# Designing a nanobody against a KilA-N domain-containing protein

The target, a KilA-N domain-containing protein from Enterobacterales: MSTALIILNGVKISTDKQGRYRLNDLHKASGGEAKHQPSLWSTNQQTQALVDLLKKETLGNPIVSIEGRKGGTYACKELVYAYAMWISPEFHLHVIRTFDAVIMSEYKAKQD

The starting nanobody, numbered sequentially along its chain: QVQLVESGGGLVQAGASLRLSCAASGSGANSYIDAMGWYRQAPGKQRELVAAIYPFKGRTNYADSVKGRFTISRDRAKNMVYLQMNSLKPEDTAVYYCNFRSEVVVGGPESWGQGTQVTVSS

Predicted starting complex, target first:
């Protein structure tokens, strides 16, 4: 299944082979504040509880950390929304609206 | 369909200022996700980005050649984008185009204005 290259607030959002989104790119799109680093979010207890719940529903890991040149934290869409809300309600709405618009764009392209 | 109308171009002397305006109209514009910007094209050169303004918290991006001299801004209520151009140089002479892009996917739909000429004499 192909995944469109999403642009969020002028930042291209990288995906891995499983279609998970690089949270470090979302962090850049939000303003790149140090207090919003993905690692600070991913280690909190509420985030880990959500990760555990998602693991029960999927075959793959919903979040992974990768080292190296293209390293970072890659997360499924549900965790992207949770990360965005942790940053701010305003950023959360922006992410939701962007993803909704991407879905509608892909639907229209297939109908044509 | 988003329609764009630029204004504010003209002939000025080096060191002067100009303010370009771009009015966006039509259906399909969403100021909460759409990006707008200014590009320019001098004769014999490729069109280049001058400045862009993005939907979240007014994040901006400027070409190195205009940083500190040009400022992009937006009025969401009026669907207007402005380019304040200070300390103009002859090298800034070009046709300036307003751009609208639905900022959701790479290669997504975009619209261009007809352009406004800016000429800076020494």
């Amino acid at each position: 299944m192909s995944t469109a290259l999403i642009i969020l607030n002028g930042v291209k959002i990288s995906t891995d082979k499983q279609g998970r989104y690089r949270l470090n790119d979302l962090h850049k799109a939000s303003g790149g504040e140090a207090k919003h680093q993905p690692s600070l979010w991913s280690t909190n207890q509420q985030t880990q509880a959500l990760v555990d719940l998602l693991k029960k529903e999927t075959l793959g890991n919903p979040i992974v950390s990768i080292e190296g040149r293209k390293g970072g934290t890659y997360a499924c869409k549900e965790l992207v929304y949770a990360y965005a809300m942790w940053i701010s309600p305003e950023f959360h709405l922006h992410v939701i609206r962007t993803f909704d618009a991407v879905i509608m764009s892909e639907y229209k392209a297939k109908q044509d | 369909q988003v329609q764009l109308v630029e204004s504010g171009g003209g002939l000025v002397q080096a060191g002067a200022s100009l303010r370009l305006s771009c009015a966006a109209s039509g259906s399909g514009a969403n100021s909460y996700i759409d990006a707008m910007g200014w590009y320019r094209q001098a004769p014999g050169k490729q069109r280049e980005l001058v400045a862009a303004i993005y939907p979240f918290k007014g994040r901006t991006n400027y070409a190195d050649s205009v940083k500190g001299r040009f400022t992009i801004s937006r009025d969401r209520a009026k669907n207007m984008v402005y380019l304040q151009m200070n300390s103009l140089k002859p090298e800034d002479t070009a046709v300036y185009y307003c751009n609208f892009r639905s900022e959701v996917v790479v290669g997504g739909p975009e619209s261009w204005g007809q352009g406004t000429q800016v000429t800076v004499s020494s």

All structures here are models, and every effect on binding is computed rather than measured.

## Arginine 59 to aspartate

Problem: What happens when the binder's CDR2 changes arginine 59 to aspartate?

Solution: The variant is predicted to bind more weakly. Arg59 hydrogen-bonds to the backbone of target Asn9, whereas Asp59 yields no reliable model of the complex. A short, charged side chain may suit this site poorly. The starting nanobody remains the working design.

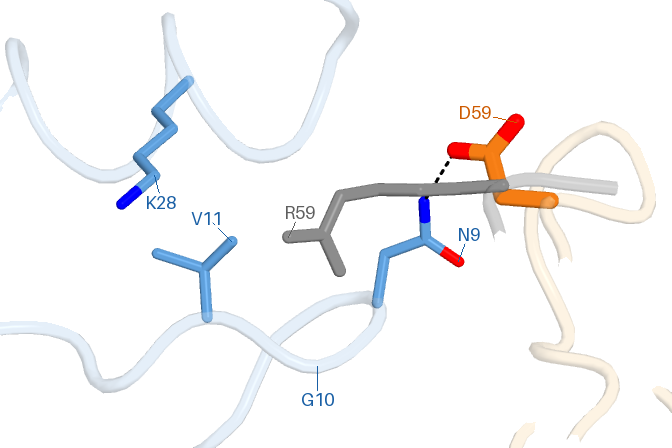
Arginine 59 to aspartate near target Asn9 and Gly10, with the old side chain gray, the new one orange and target residues blue. Each close-up shows one of several predicted models, with close polar atoms joined by dashes; only those that persist from model to model count as bonds in the text.

## Arginine 59 to methionine

Problem: What about arginine 59 to methionine?

Solution: This mutation is expected to enhance affinity. Met59 gives up the bond to target Asn9 and rests against target Gly31. A flexible, nonpolar side chain apparently gains more than that bond supplies. Met59 enters the working design.

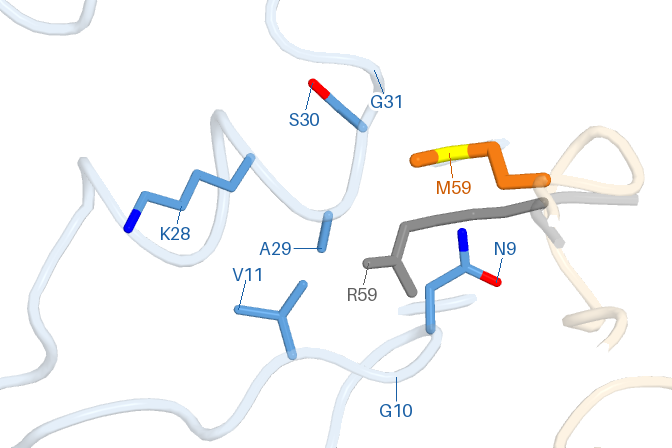
Arginine 59 to methionine near target Asn9 and Gly31.

## Isoleucine 33 to threonine, phenylalanine 56 to tyrosine, serine 102 to aspartate

Problem: How do these mutations, one in each CDR, fare together?

Solution: The variant is superior by the score, and all three carry forward. Thr33 keeps the contact with target Arg97 and adds Thr98. Tyr56 retains phenylalanine's contacts and hydrogen-bonds to target Ser88. Position 102 makes no lasting contact either way. Elsewhere, binder Val104 gains target Thr98, while binder Glu103 loses a hydrogen bond to the backbone of target Gly10. No single mutation can take the credit.

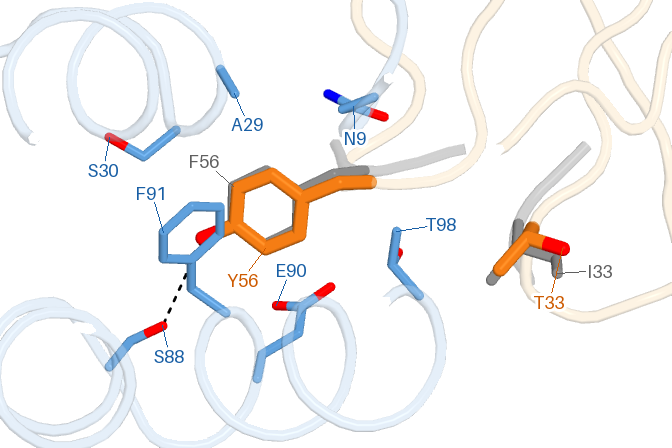
Phenylalanine 56 to tyrosine and isoleucine 33 to threonine, with target Ser88, Phe91 and Thr98.

## Tyrosine 56 to phenylalanine

Problem: Does reverting tyrosine 56 to phenylalanine matter?

Solution: Predicted binding is about the same. Both residues lie against target Asn9, Ser30, Glu90, Phe91 and His94 and make a backbone hydrogen bond to Asn9. Only the bond to target Ser88 disappears, suggesting that the hydroxyl adds little. The working design keeps Tyr56.

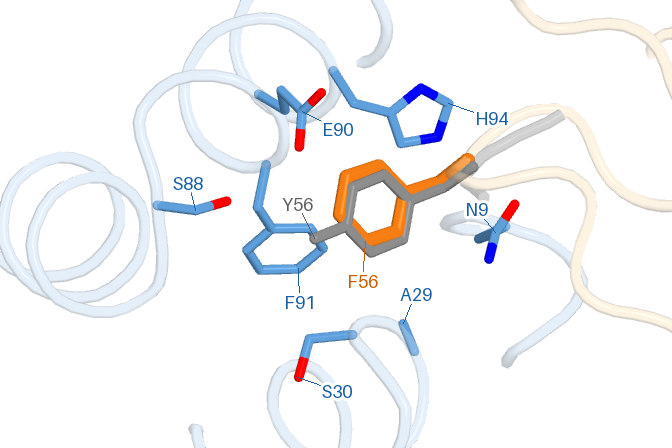
Tyrosine 56 to phenylalanine among target Ser88, Phe91 and His94.

## Tyrosine 56 to alanine

Problem: What follows from tyrosine 56 to alanine?

Solution: The variant is predicted to bind far more weakly and is dropped. It has no dependable pose. Alanine's methyl group cannot span the surface between target Asn9 and His94, so the ring is probably an anchor.

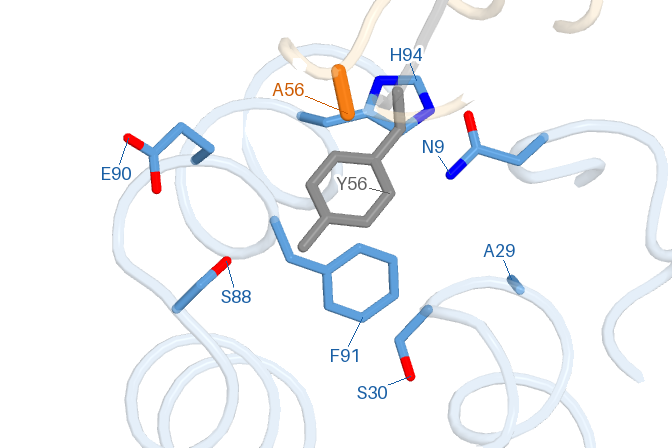
Tyrosine 56 to alanine among target Asn9, Phe91 and His94.

## Threonine 33 to leucine

Problem: How does CDR1 respond to threonine 33 to leucine?

Solution: Expected affinity is essentially unchanged. Leucine touches target Arg97 and Thr98 just as threonine does, so this helical surface seems to accept either a small polar or a larger nonpolar neighbor. Thr33 stays.

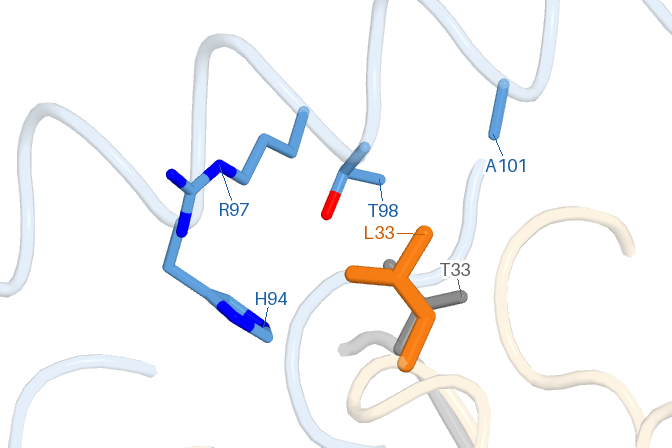
Threonine 33 to leucine beside target Arg97 and Thr98.

## Threonine 33 to alanine, tyrosine 56 to arginine

Problem: What is the joint effect of these CDR1 and CDR2 mutations?

Solution: The pair is expected to reduce affinity greatly and is discarded. The model no longer places the binder with confidence. Ala33 offers target Arg97 and Thr98 less surface, and Arg56 replaces the ring beside target Phe91 with a flexible, charged chain. Either could contribute.

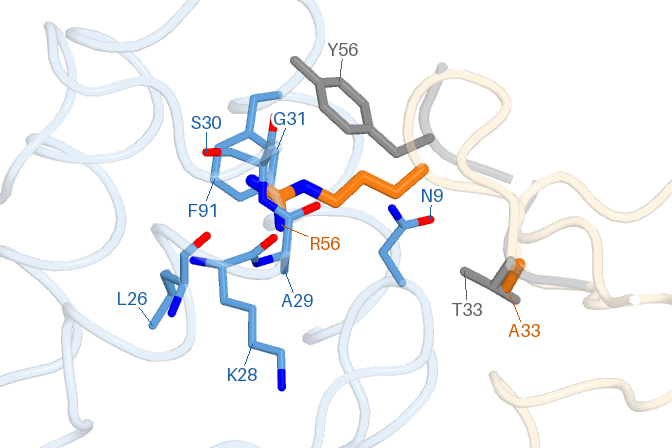
Tyrosine 56 to arginine and threonine 33 to alanine, laid onto the earlier design's pose, with target Asn9, Ser30 and Phe91.

## Tyrosine 32 to isoleucine, tyrosine 54 to proline, valine 104 to leucine

Problem: How does this combination across the three CDRs compare?

Solution: It is far inferior by the score and is not kept. In the working design, Tyr32 touches target Arg97, and Tyr54 touches target Asn9 and Gly10. Val104 pairs its backbone with target Ile7 and nestles against target Thr98, Ala101 and Val102. The variant has no trustworthy pose, leaving the cause unresolved.

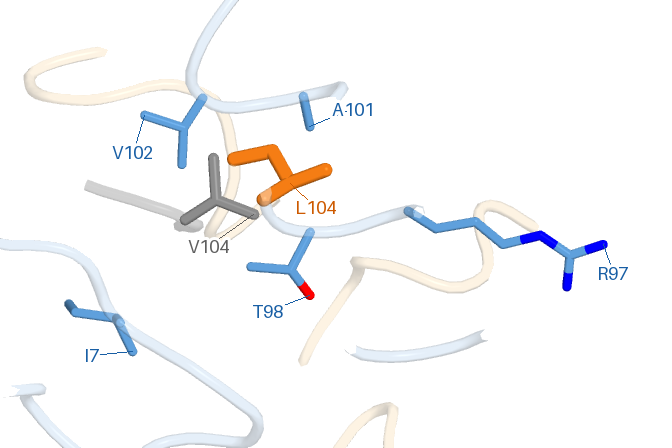
Valine 104 to leucine, laid onto the earlier design's pose, with target Ile7, Thr98, Ala101 and Val102.

## Valine 104 to serine

Problem: What does valine 104 to serine do in CDR3?

Solution: Binding is predicted to be much weaker, so Val104 stays. Serine preserves the backbone hydrogen bond with target Ile7 but loses Thr98, Ala101 and Val102. Backbone pairing alone appears insufficient without a nonpolar side chain against that helix.

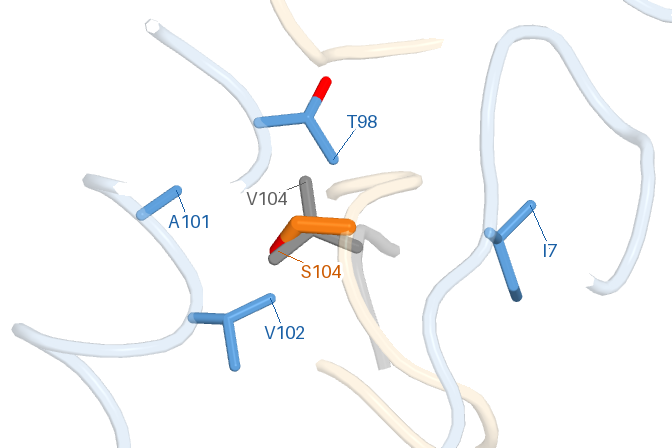
Valine 104 to serine near target Ile7, Thr98, Ala101 and Val102.

## Tyrosine 56 to phenylalanine, methionine 59 to glycine, valine 106 to glutamate

Problem: What results from two CDR2 mutations plus one in CDR3?

Solution: The variant is inferior by the score and is set aside. Phe56 drops the bond to target Ser88, which matters little alone. Gly59 loses methionine's contacts with target Ala29 and Gly31. Glu106 forms a salt bridge with target Lys12 but gives up touching Ile7 and pairing with the Leu5 backbone. Positions 59 and 106 are both suspects.

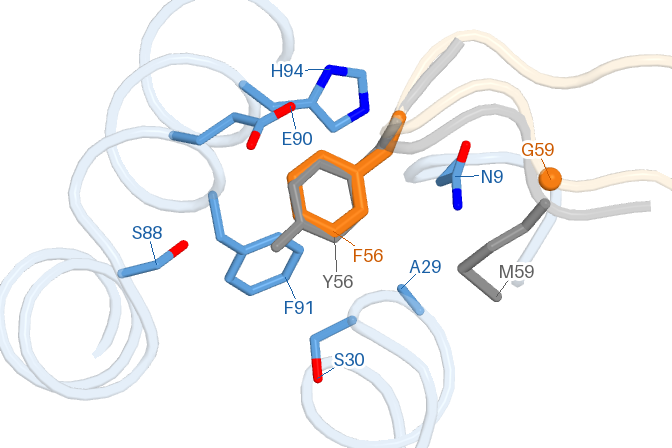
Tyrosine 56 to phenylalanine and methionine 59 to glycine, with target Ala29, Ser88 and Phe91.

## Tyrosine 54 to threonine, glutamate 103 to aspartate, valine 105 to proline

Problem: How does one CDR2 mutation fare with two in CDR3?

Solution: A large reduction in affinity is expected, and none is retained. The original residues touch target Asn9 and Gly10 (Tyr54), Ile7 (Glu103), and Ala4 and Val102 (Val105). No reliable pose remains. Shorter side chains may lose reach, or proline may distort CDR3.

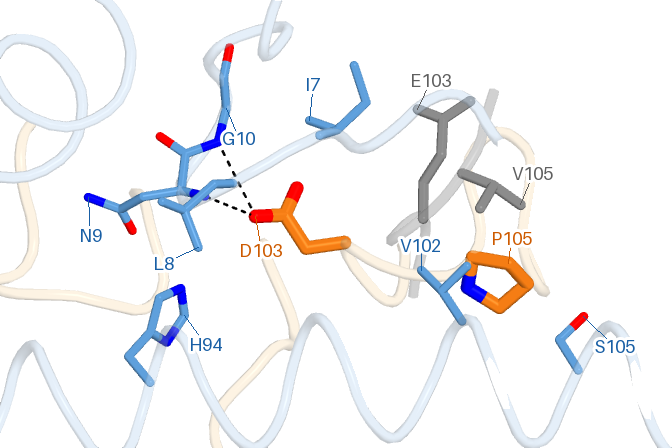
Valine 105 to proline and glutamate 103 to aspartate, with target Ile7 and Val102.

## Lysine 57 to proline

Problem: What comes of lysine 57 to proline in CDR2?

Solution: The variant is predicted to bind far more weakly, so Lys57 remains. Lost contacts do not explain this, since lysine has no steady target partner, yet the modeled pose becomes uncertain. Proline restricts the backbone and may displace the neighboring binder Tyr56.

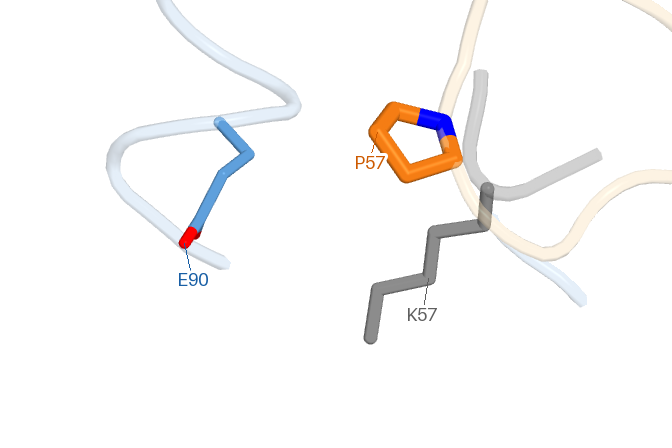
Lysine 57 to proline near target Glu90.

## Tyrosine 54 to tryptophan, proline 55 to leucine

Problem: What happens when these adjacent CDR2 residues change together?

Solution: The result is far inferior by the score, and both mutations are dropped. Tyr54 lies on target Asn9 and Gly10, and Pro55 on target His94, but their replacements give no convincing pose. Added bulk or the loss of proline's rigidity could be responsible.

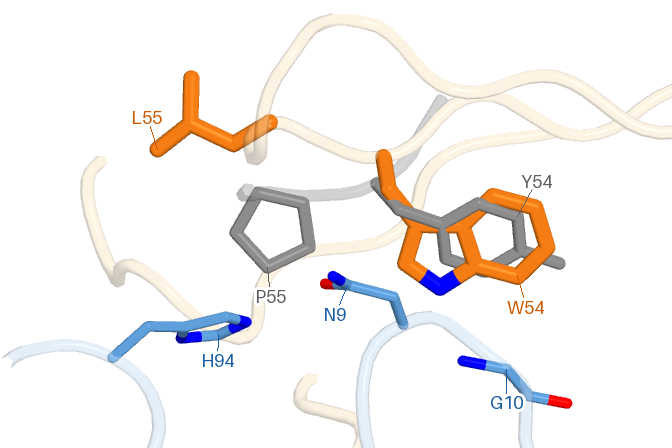
Tyrosine 54 to tryptophan and proline 55 to leucine, with target Asn9, Gly10 and His94.

## Tyrosine 32 to leucine, glutamate 103 to arginine, valine 104 to glutamate

Problem: How does this CDR1 and CDR3 combination perform?

Solution: It is expected to reduce affinity and is not adopted. Leu32 only grazes target Arg97, and Arg103 shifts from target Ile7 to Ala101. Glu104 leaves the helix and loses its backbone pairing, instead touching target Ile7 and hydrogen-bonding to the Gly10 backbone. Binder Val105 loses target Ala4, and binder Val106 loses its bond to target Leu5. A new salt bridge from binder Lys57 to target Glu33 apparently cannot offset these losses.

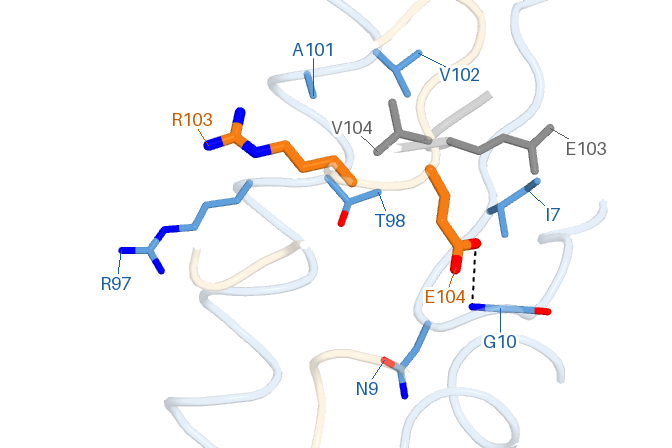
Valine 104 to glutamate and glutamate 103 to arginine, with target Ile7, Gly10 and Ala101.

## Proline 55 to histidine, tyrosine 56 to tryptophan, valine 104 to isoleucine

Problem: What do three larger side chains do together?

Solution: Much weaker binding is predicted, and the working design stands. The original residues fit against target His94 (Pro55), the surface around Phe91 (Tyr56), and Thr98, Ala101 and Val102 (Val104). The variant cannot be placed reliably. Crowding is plausible, but no one mutation can be blamed.

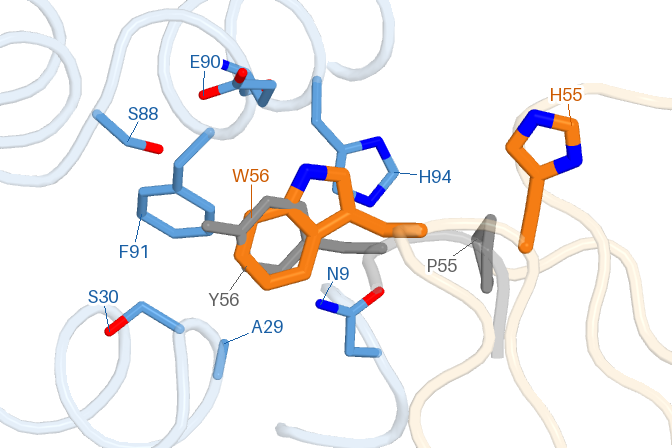
Tyrosine 56 to tryptophan and proline 55 to histidine, with target Asn9, Phe91 and His94.

## Tyrosine 32 to aspartate, tyrosine 56 to phenylalanine

Problem: What follows when both tyrosines are replaced?

Solution: The variant is predicted to bind more tightly and becomes the working design. Asp32 still touches target Arg97 and adds a salt bridge to it. Phe56 loses only the bond to target Ser88. Because that mutation is roughly neutral alone, the new charge pair probably supplies the gain.

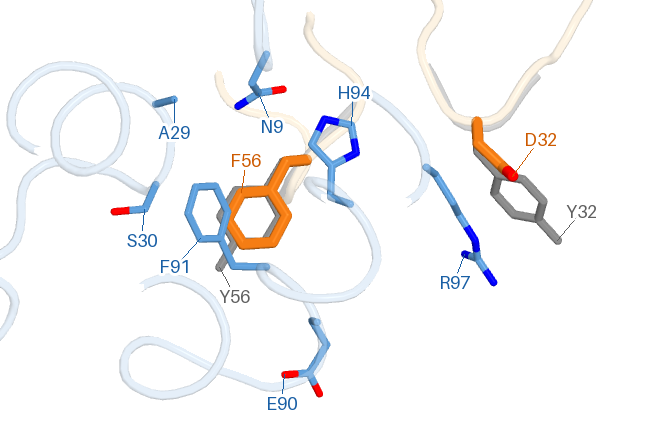
Tyrosine 56 to phenylalanine and tyrosine 32 to aspartate, with target Phe91, His94 and Arg97.

## Valine 104 to isoleucine, valine 105 to methionine

Problem: How do larger nonpolar residues fare in CDR3?

Solution: The pair is inferior by the score, so both valines stay. Ile104 and Met105 keep the valines' target partners, and binder Glu103 even gains target Gly10. The contacts do not explain the decline, though extra bulk may strain the fit.

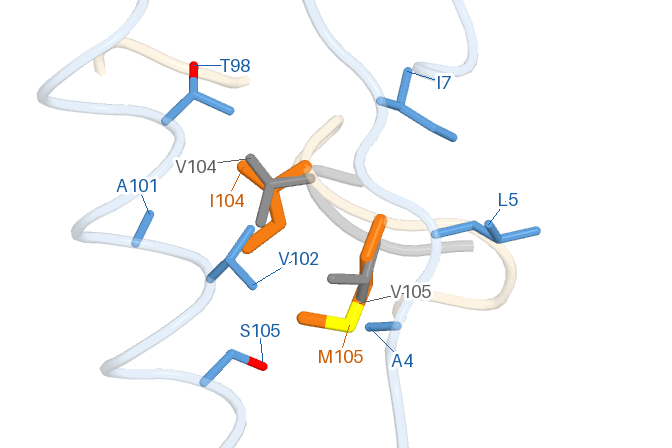
Valine 104 to isoleucine and valine 105 to methionine, with target Ala4, Ile7, Ala101 and Val102.

## Valine 106 to glutamate

Problem: What does valine 106 to glutamate do alone?

Solution: It is expected to enhance affinity and is kept. Val106 touches target Leu5 and Ile7 and pairs with the Leu5 backbone. Glu106 trades all this for contact and a salt bridge with target Lys12, apparently a favorable exchange. This casts suspicion on Gly59 in the earlier variant containing Glu106, although the backgrounds differ.

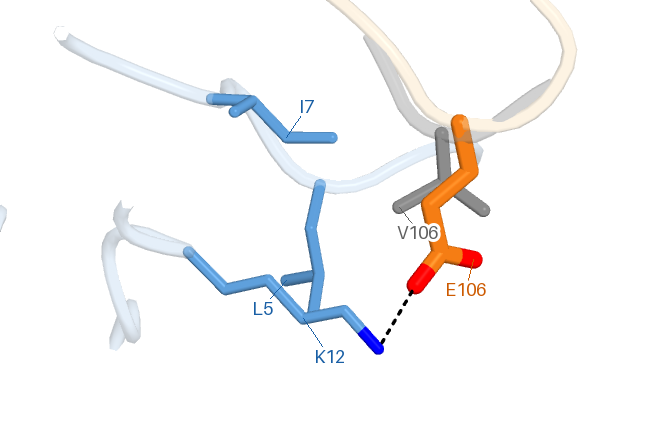
Valine 106 to glutamate near target Leu5, Ile7 and Lys12.

## What this target wants from a binder

The best design overall: QVQLVESGGGLVQAGASLRLSCAASGSGANSDTDAMGWYRQAPGKQRELVAAIYPFKGMTNYADSVKGRFTISRDRAKNMVYLQMNSLKPEDTAVYYCNFRDEVVEGGPESWGQGTQVTVSS

It differs from the start at Asp32, Thr33, Met59, Asp102 and Glu106. It is far superior by the score, and its interface is modeled with confidence.

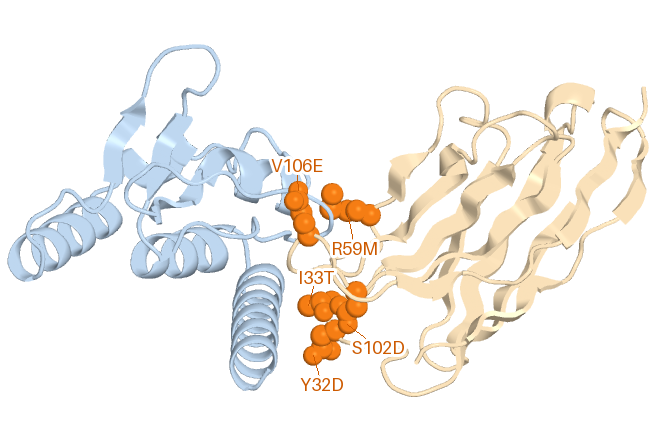
The final complex, with the target pale blue, the binder pale orange and side chains that differ from the start as orange spheres.

The predictions favor two anchors on the binder: phenylalanine or tyrosine at 56, against target Asn9, Ser30, Glu90, Phe91 and His94, and valine at 104, pairing with target Ile7 while touching Thr98, Ala101 and Val102. They also favor acidic residues at 32 and 106, facing target Arg97 and Lys12, and methionine at 59, against target Ala29 and Gly31. Binder position 33 accepts threonine or leucine, while the contribution of Asp102 is unknown.

The predictions disfavor alanine at binder position 56, serine at 104, aspartate at 59, proline at 57, and enlarging 104 and 105 together. Binder Tyr54, Pro55, Glu103 and Val105 are sensible to retain, since every variant changing them is predicted to bind more weakly, though none is tested alone.